Side-chain replacements in a minibinder against a Sphingomonas PqqD family protein

The target was a PqqD family protein, or possibly one domain of it, from an unclassified Sphingomonas: MTLTRAEGWLVASVSDEILMLNIERGEYVGLNETGAVIWELLETPQTIEQLVASLLTRFEVDAVQATAEVNAFIEQAMQKGMVQQR

The starting design was a 66-residue minibinder: MKLSKERREYYLRRFLRAAEAFREAGLLTDEEAERAKRMIRENPIVNLDKYDLDDDDYRPWKRRRR

In silico complex, binder last:
Amino acid sequence: MTLTRAEGWLVASVSDEILMLNIERGEYVGLNETGAVIWELLETPQTIEQLVASLLTRFEVDAVQATAEVNAFIEQAMQKGMVQQR
Amino acid sequence: MKLSKERREYYLRRFLRAAEAFREAGLLTDEEAERAKRMIRENPIVNLDKYDLDDDDYRPWKRRRR
Repeated sequence: MTLTRAEGWLVASVSDEILMLNIERGEYVGLNETGAVIWELLETPQTIEQLVASLLTRFEVDAVQATAEVNAFIEQAMQKGMVQQR
Repeated sequence: MKLSKERREYYLRRFLRAAEAFREAGLLTDEEAERAKRMIRENPIVNLDKYDLDDDDYRPWKRRRR
């Protein structure tokens, strides 16, 4: 399962945070530093495993926690139309 | 958990400013920018991060050096 960014989102970076806006869907989202890194990684197609591996190199977090949080993030992102699977 | 009043107000202002910045940059029309601002005011902060920008659980992970 490969994940990609969906179309239609405008992004404003503020410090380590991101505001994302999709007028057509009527959605807006604020991402904290961790969410912003996940979004950065999705500039190219990624699997959940690849996202987790990248986060483990960037943050002091264990694999169990990172996996749980990535899955939760992706589930919500798909519901909001930010991320889609190929 | 829910954000403190101060943090909710902070993010409201930041998001309204960002919508205006998109308009100034030509990424939104005037009509689209006004719709975005209305949406932000009527639907206070929703986020996909682990902590939902609530009270004091803002930064769950410490960065490693590169």

The site spanned the target's strands and adjoining helices. The binder's two helices covered a largely hydrophobic surface that included target L10, A12, L19, L21 and Y28, and its short strand paired with the backbone at target G30. Its C-terminal loop placed W61 among target T34, L55, F59, V61, A66 and E69, then ran past target E60 and R58. All structures and effects on binding described here were computed predictions, not measurements.

The first mutant combined D56S and W61R and, checked in silico, looked like a downgrade. Binder D56 had no stable partner, whereas W61 had lain against the target's helices and hydrogen-bonded to target E69. The mutant could not be placed reliably, so its contacts were unknown, and the starting sequence remained the working design.

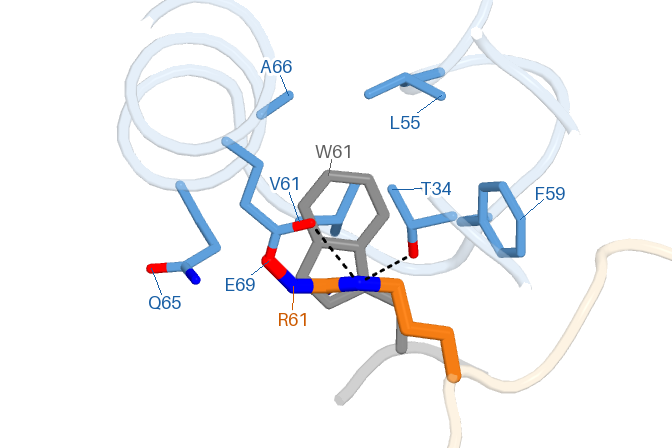
W61R near target T34, L55, F59, V61 and E69, with the old side chain gray, the new one orange and target residues blue. Each close-up shows one of several predicted models, with close polar atoms joined by dashes; a bond that most other predictions lack is treated as absent in the text.

As I read the prediction, W61R with K62S was a loss for binding. Binder K62 had rested against target E60 and paired with its backbone. Again no dependable pose emerged. The shared replacement cast suspicion on the loss of tryptophan in this background, although neither mutant isolated it.

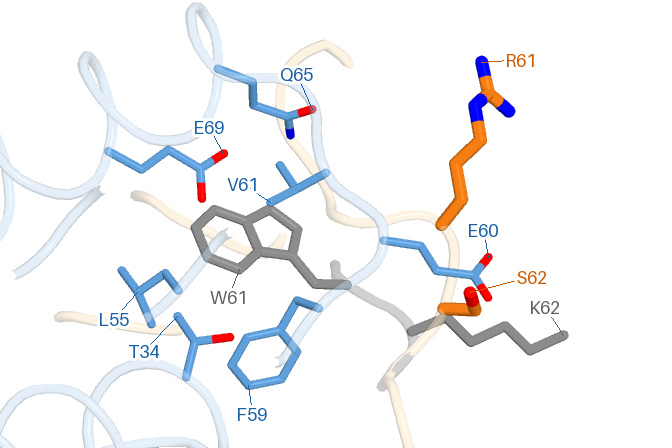
W61R and K62S near target F59, E60 and V61, with the mutant laid onto the earlier design's pose.

According to the calculation, F22A with E32S appeared to compromise binding severely. Binder F22 had covered target L10, V11, A12 and L21, while E32 only grazed target I23. The mutant's position was uncertain, but removing the ring from that hydrophobic patch seemed the likelier cause.

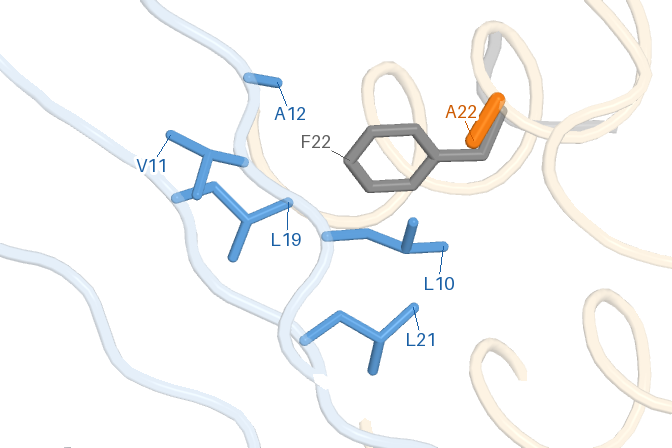
F22A beside target L10, V11, A12 and L21, with the mutant laid onto the earlier design's pose.

In the mutant carrying D49Y and K50P, predicted binding was stronger than in the working design. Binder D49 had hydrogen-bonded to target N32; Y49 lay against target V29, F73, Q76 and K80 and paired its backbone with target G30 and N32. Where K50 had touched target E69, P50 met target T34 and F73 and formed a backbone hydrogen bond to target N32. Broader packing and a stiffer backbone may both have helped, and both replacements were carried forward.

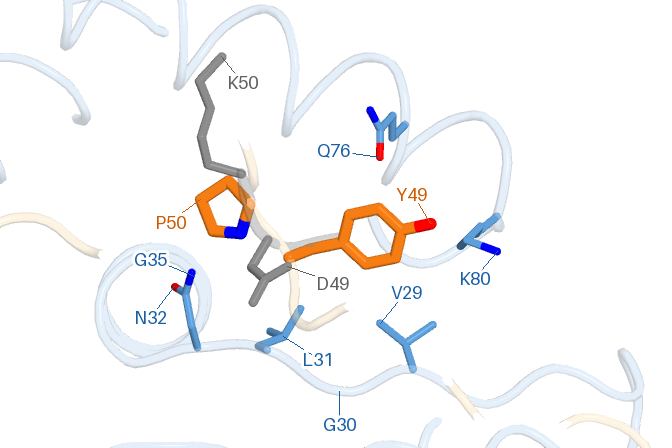
D49Y and K50P near target V29, G30, N32, Q76 and K80.

In the model, P44F with R64A appeared to leave the binder far worse at binding. Alanine kept the backbone pairing with target R58 but lost arginine's hydrogen bonds to the backbone of target L56 and F59. F44 gained a backbone hydrogen bond to target Y28, which proline had only brushed, yet binder I45 and P50 lost contacts. Either a looser tail or a disturbed loop before the strand could have been responsible.

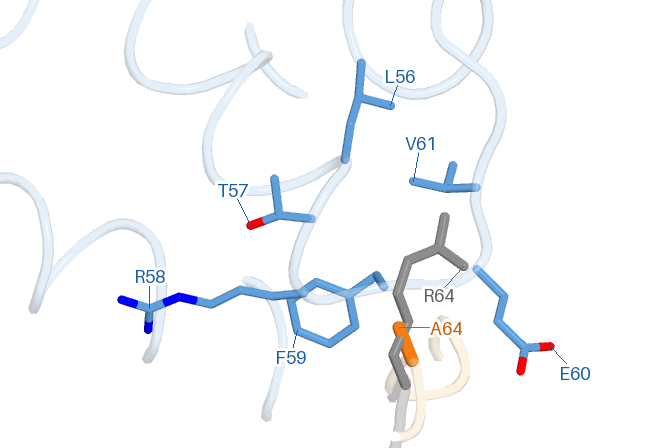
R64A beside the target stretch from L56 to V61.

Checked computationally, R14P with A36S looked like a major downgrade. Binder R14 had leaned on target V14, and A36 on target L21; the mutant had no reliable placement. Proline probably disrupted the first helix, since it cannot donate a backbone hydrogen bond, and serine may have suited the target leucine poorly.

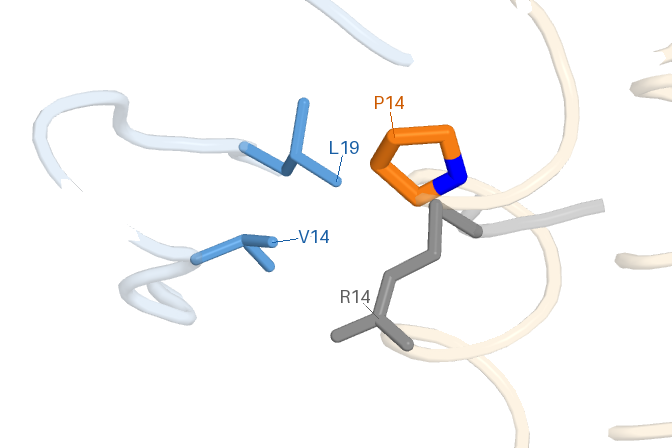
R14P near target V14 and L19.

I took the prediction for R35L with W61Y as a loss for binding. Binder position 35 barely reached target I23 with either side chain. Y61 hydrogen-bonded to target E69 and retained much of tryptophan's packing, but no longer met target L55 or A66, suggesting a less complete fit. Binder M39 and I45 also lost their packing against target Y28.

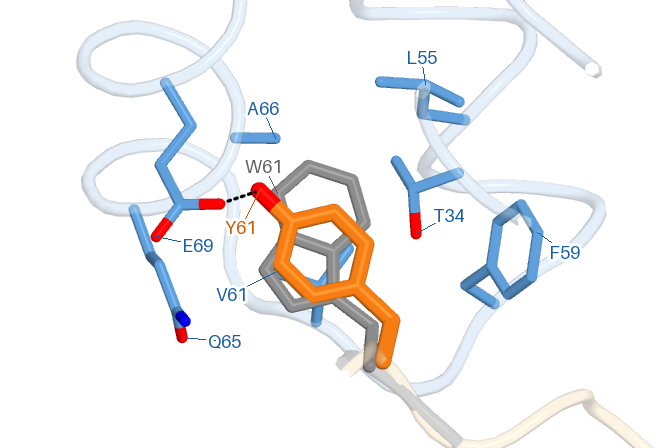
W61Y among target T34, L55, F59, V61, A66 and E69.

With N47V and Y49G, the modelled association was stronger than in the working design. Binder N47 had scarcely touched target G30, whereas V47 rested against target N32. G49 gave up tyrosine's packing but still formed a backbone hydrogen bond to target N32, and binder V46 and L48 gained backbone pairing with target G30. A strand-favoring valine and a flexible glycine plausibly let the strands align better. Both replacements entered the working design.

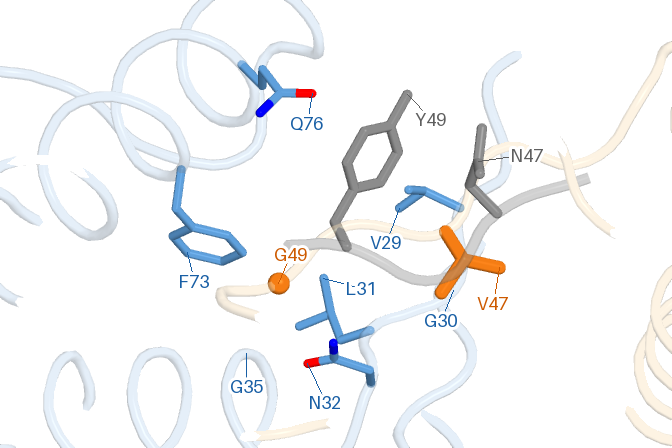
Y49G and N47V near target V29, G30, N32 and F73.

By the calculation, L48E with R63Q appeared to weaken binding. E48 preserved the strand pairing but lost contact with target Q76 and set a charge against target V29 and F73, where shedding water would probably be costly. Q63 reduced the salt bridge with target E33 to a neutral hydrogen bond. Either change could have accounted for the decline.

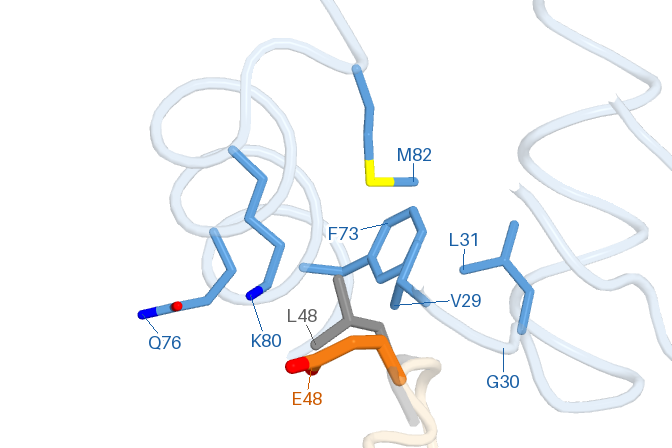
L48E near target V29, F73, Q76 and K80.

For the mutant with P44L and W61D, computed binding was far weaker than in the working design. Binder position 44 remained marginal to target Y28, although neighboring I45 lost its backbone hydrogen bond to that residue. D61 abandoned all of tryptophan's packing and merely skimmed target E60, while binder Y51 gained contacts with target V61, Q65 and A66. A short carboxylate seemed ill suited to that largely nonpolar surface, but both mutants lacking P44 had also fared very poorly.

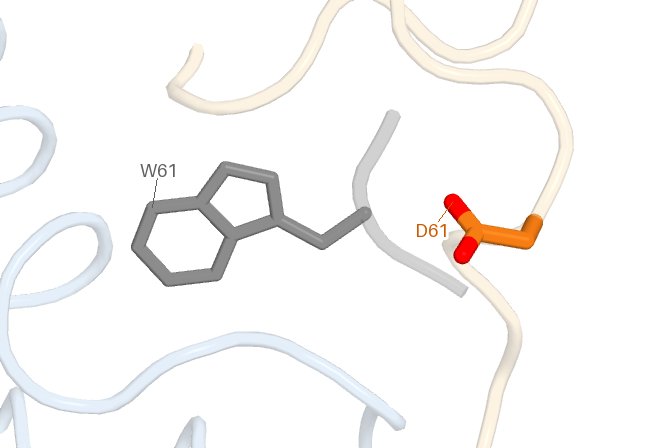
W61D, with the old binder laid onto the new pose and no target residue close enough to be drawn.

As modelled, F22I with L28A appeared to leave the binder worse at binding. I22 still met target L10, A12 and L21 but no longer target V11. Binder L28 had packed against target L10 and I23, and alanine hardly reached the latter. Together the smaller side chains probably left this hydrophobic end of the site less well covered.

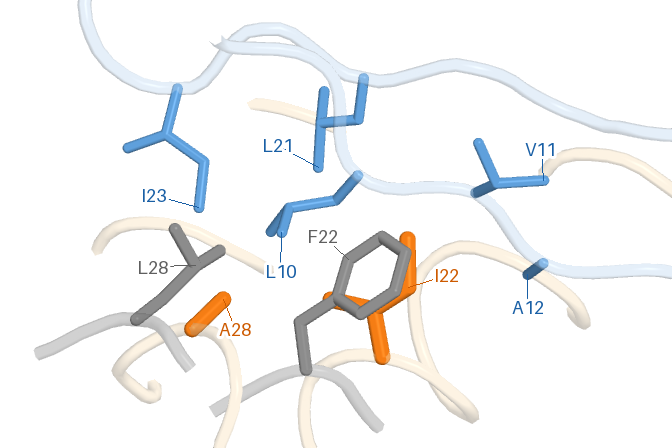
F22I and L28A beside target L10, V11, A12, L21 and I23.

Tested in silico, V46F with K62H looked like a wash. Backbone pairing persisted at both positions, with target G30 and E60 respectively. F46 added packing against target K80, while H62 lost it against target E60. These positions seemed to contribute chiefly through their main chain, and the working design was left unchanged.

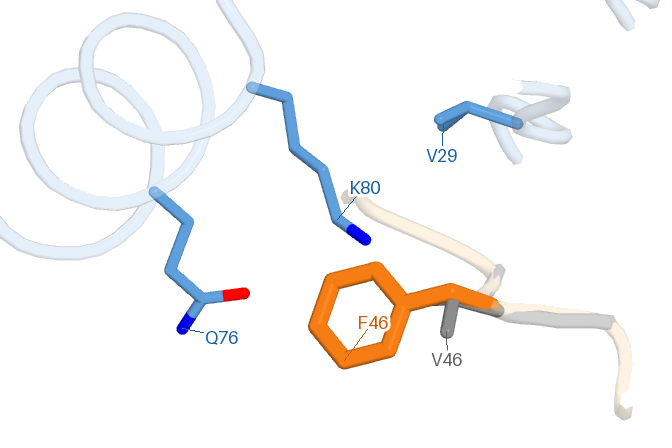
V46F near target V29, Q76 and K80.

On my reading, I45W with R64E was a predicted loss for binding. W45 still lay against target Y28 but lacked isoleucine's backbone hydrogen bond to it. E64 lost arginine's hydrogen bonds to the backbone of target L56 and F59 and brought a negative charge close to target E60. Repulsion there and excess bulk at binder position 45 were both plausible causes.

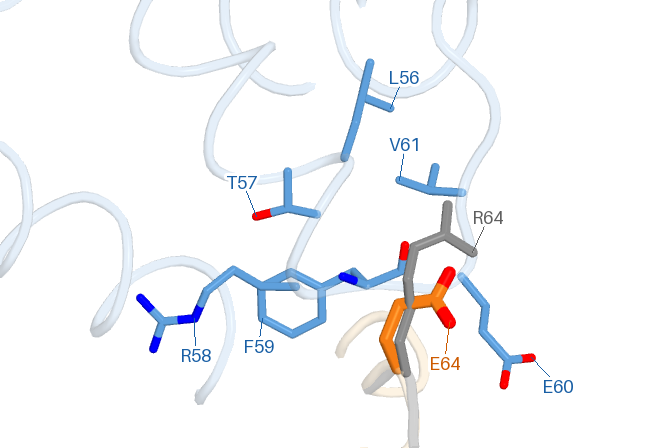
R64E near target L56, R58, F59 and E60.

In the prediction, Y11H with R63M appeared to compromise binding. Binder Y11 had hydrogen-bonded to target E17 and packed against target L19, whereas the shorter histidine only brushed the glutamate. M63 retained contact with target F59 but could not form the salt bridge to target E33. Each replacement thus deprived an acidic target residue of a partner.

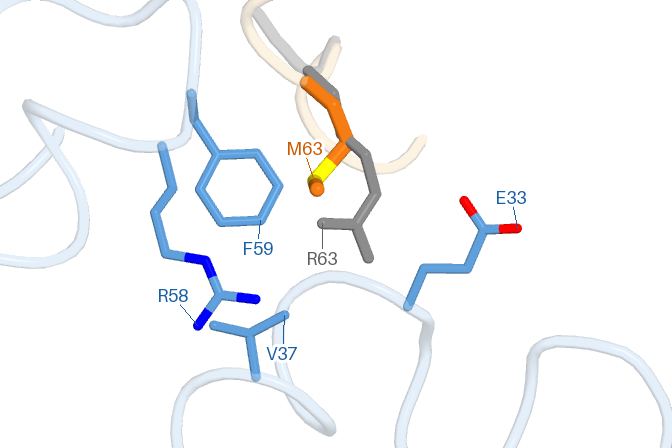
R63M near target E33, V37, R58 and F59.

In the G49L and Y51N mutant, binding was expected to be far weaker than in the working design. Backbone hydrogen bonds from binder G49 to target N32 and from Y51 to target E69 both gave way to simple packing. Binder V47 also lost contact with target N32, and P50 with target I38. The segment leaving the strand had probably shifted, though neither replacement could be blamed alone.

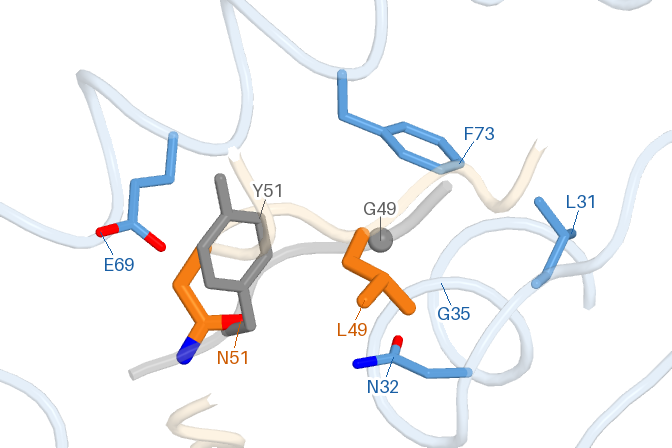
G49L and Y51N near target N32, G35, E69 and F73.

In this model, V47F with L48H appeared to make a poorer binder. F47 exchanged contact with target N32 for target E17, G30 and L31. H48 kept the backbone pairing and the packing against target V29 and F73, and hydrogen-bonded to target Q76. The contacts did not clearly explain the result, though histidine, like glutamate earlier, was more polar than the leucine it replaced.

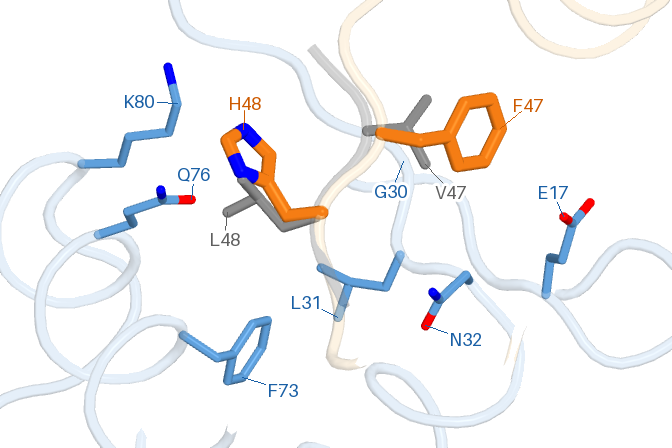
L48H and V47F near target E17, G30, N32, F73 and Q76.

Examined in silico, L28I with P60K looked like a downgrade. Isoleucine scarcely reached target L10 and I23, against which leucine had packed. Binder P60 had rested on target E33, and lysine added a salt bridge there, but binder I45, Y51 and W61 lost backbone hydrogen bonds. The charge pair apparently failed to offset poorer packing or a less constrained loop.

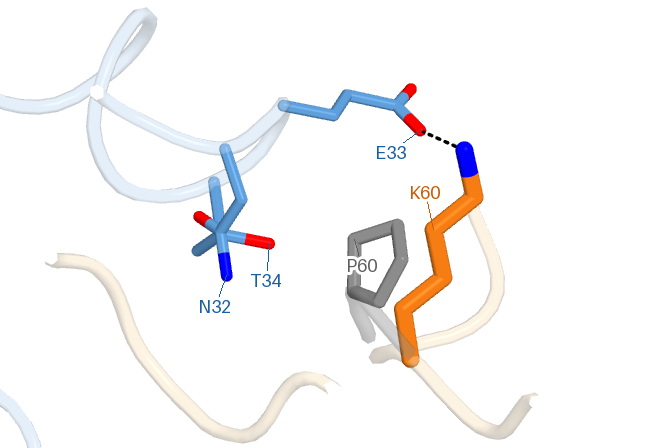
P60K beside target N32, E33 and T34.

I read A18M with I45V as a predicted gain for binding. Binder A18 had hardly touched target A12 and L19, whereas methionine extended across target V11, A12, L19 and M20. Binder F22 meanwhile relinquished target V11, A12 and L21. V45 preserved isoleucine's contacts with target Y28, so methionine's nonpolar reach was the likelier, though unisolated, source of improvement. Both replacements were kept.

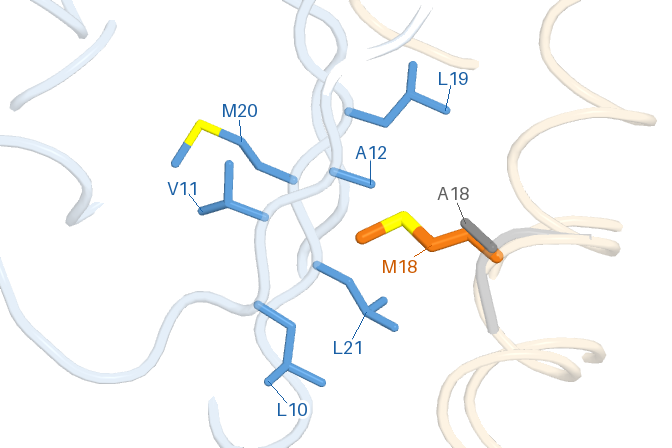
A18M against target V11, A12, L19 and M20.

According to the model, W61R with R64K appeared neutral for binding. R61 left tryptophan's site and paired its backbone with target E60, while K64 lost arginine's hold on the target around R58 and F59. Binder P50 now met target L55, and Y51 met target V61 and Q65, perhaps compensating on the vacated surface. The tail's original contacts therefore seemed dispensable in this background, but the replacements were not adopted.

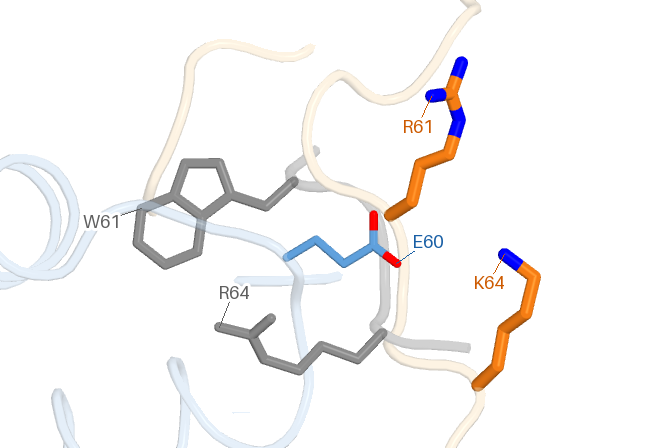
W61R and R64K near target E60, with the old binder laid onto the new pose.

The best design overall carried A18M, I45V, N47V, D49G (by way of tyrosine) and K50P. It had a confidently modelled interface and was predicted to bind far better than the start. Its sequence was: MKLSKERREYYLRRFLRMAEAFREAGLLTDEEAERAKRMIRENPVVVLGPYDLDDDDYRPWKRRRR

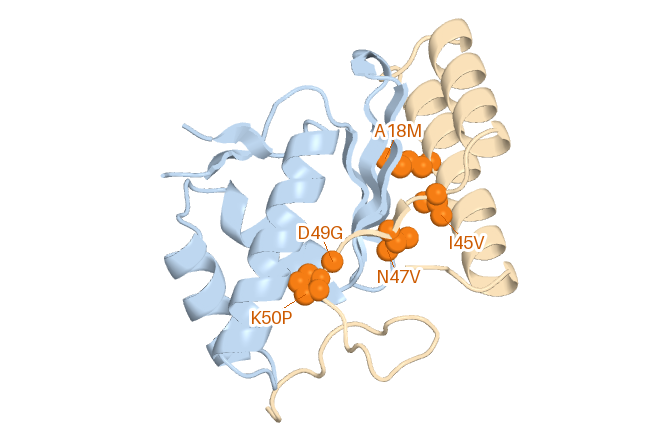
The final complex, with the target pale blue, the binder pale orange and side chains differing from the start as orange spheres.

Because replacements came in pairs, preferences at single positions remained inferences. At the center of the site, the predictions favored a binder strand paired with target G30 and N32, with valine at 47, leucine at 48 against target V29 and F73, and glycine and proline at 49 and 50. Binder position 46 tolerated an aromatic ring. Mutants with polar residues at 48, without P44, or with L49 and N51 together fared worse.

Over the target's strands, the predictions favored substantial nonpolar side chains at binder positions 18, 22 and 28, supported by F15, M39 and a modest aliphatic residue at 45 around target Y28. Binder R7 and Y11 supplied partners for target E17. Shrinking F22, reshaping L28 and putting proline within the first helix were changes to avoid.

Along the target's helices, the predictions favored keeping binder P60, tryptophan at 61 on the surface around target L55 and F59, and arginines at 63 and 64 for target E33 and the backbone near target F59. Arginine at 61 with lysine at 64 was tolerated once the rest of the interface had improved, whereas mutants with an acidic residue at either position were predicted to bind worse.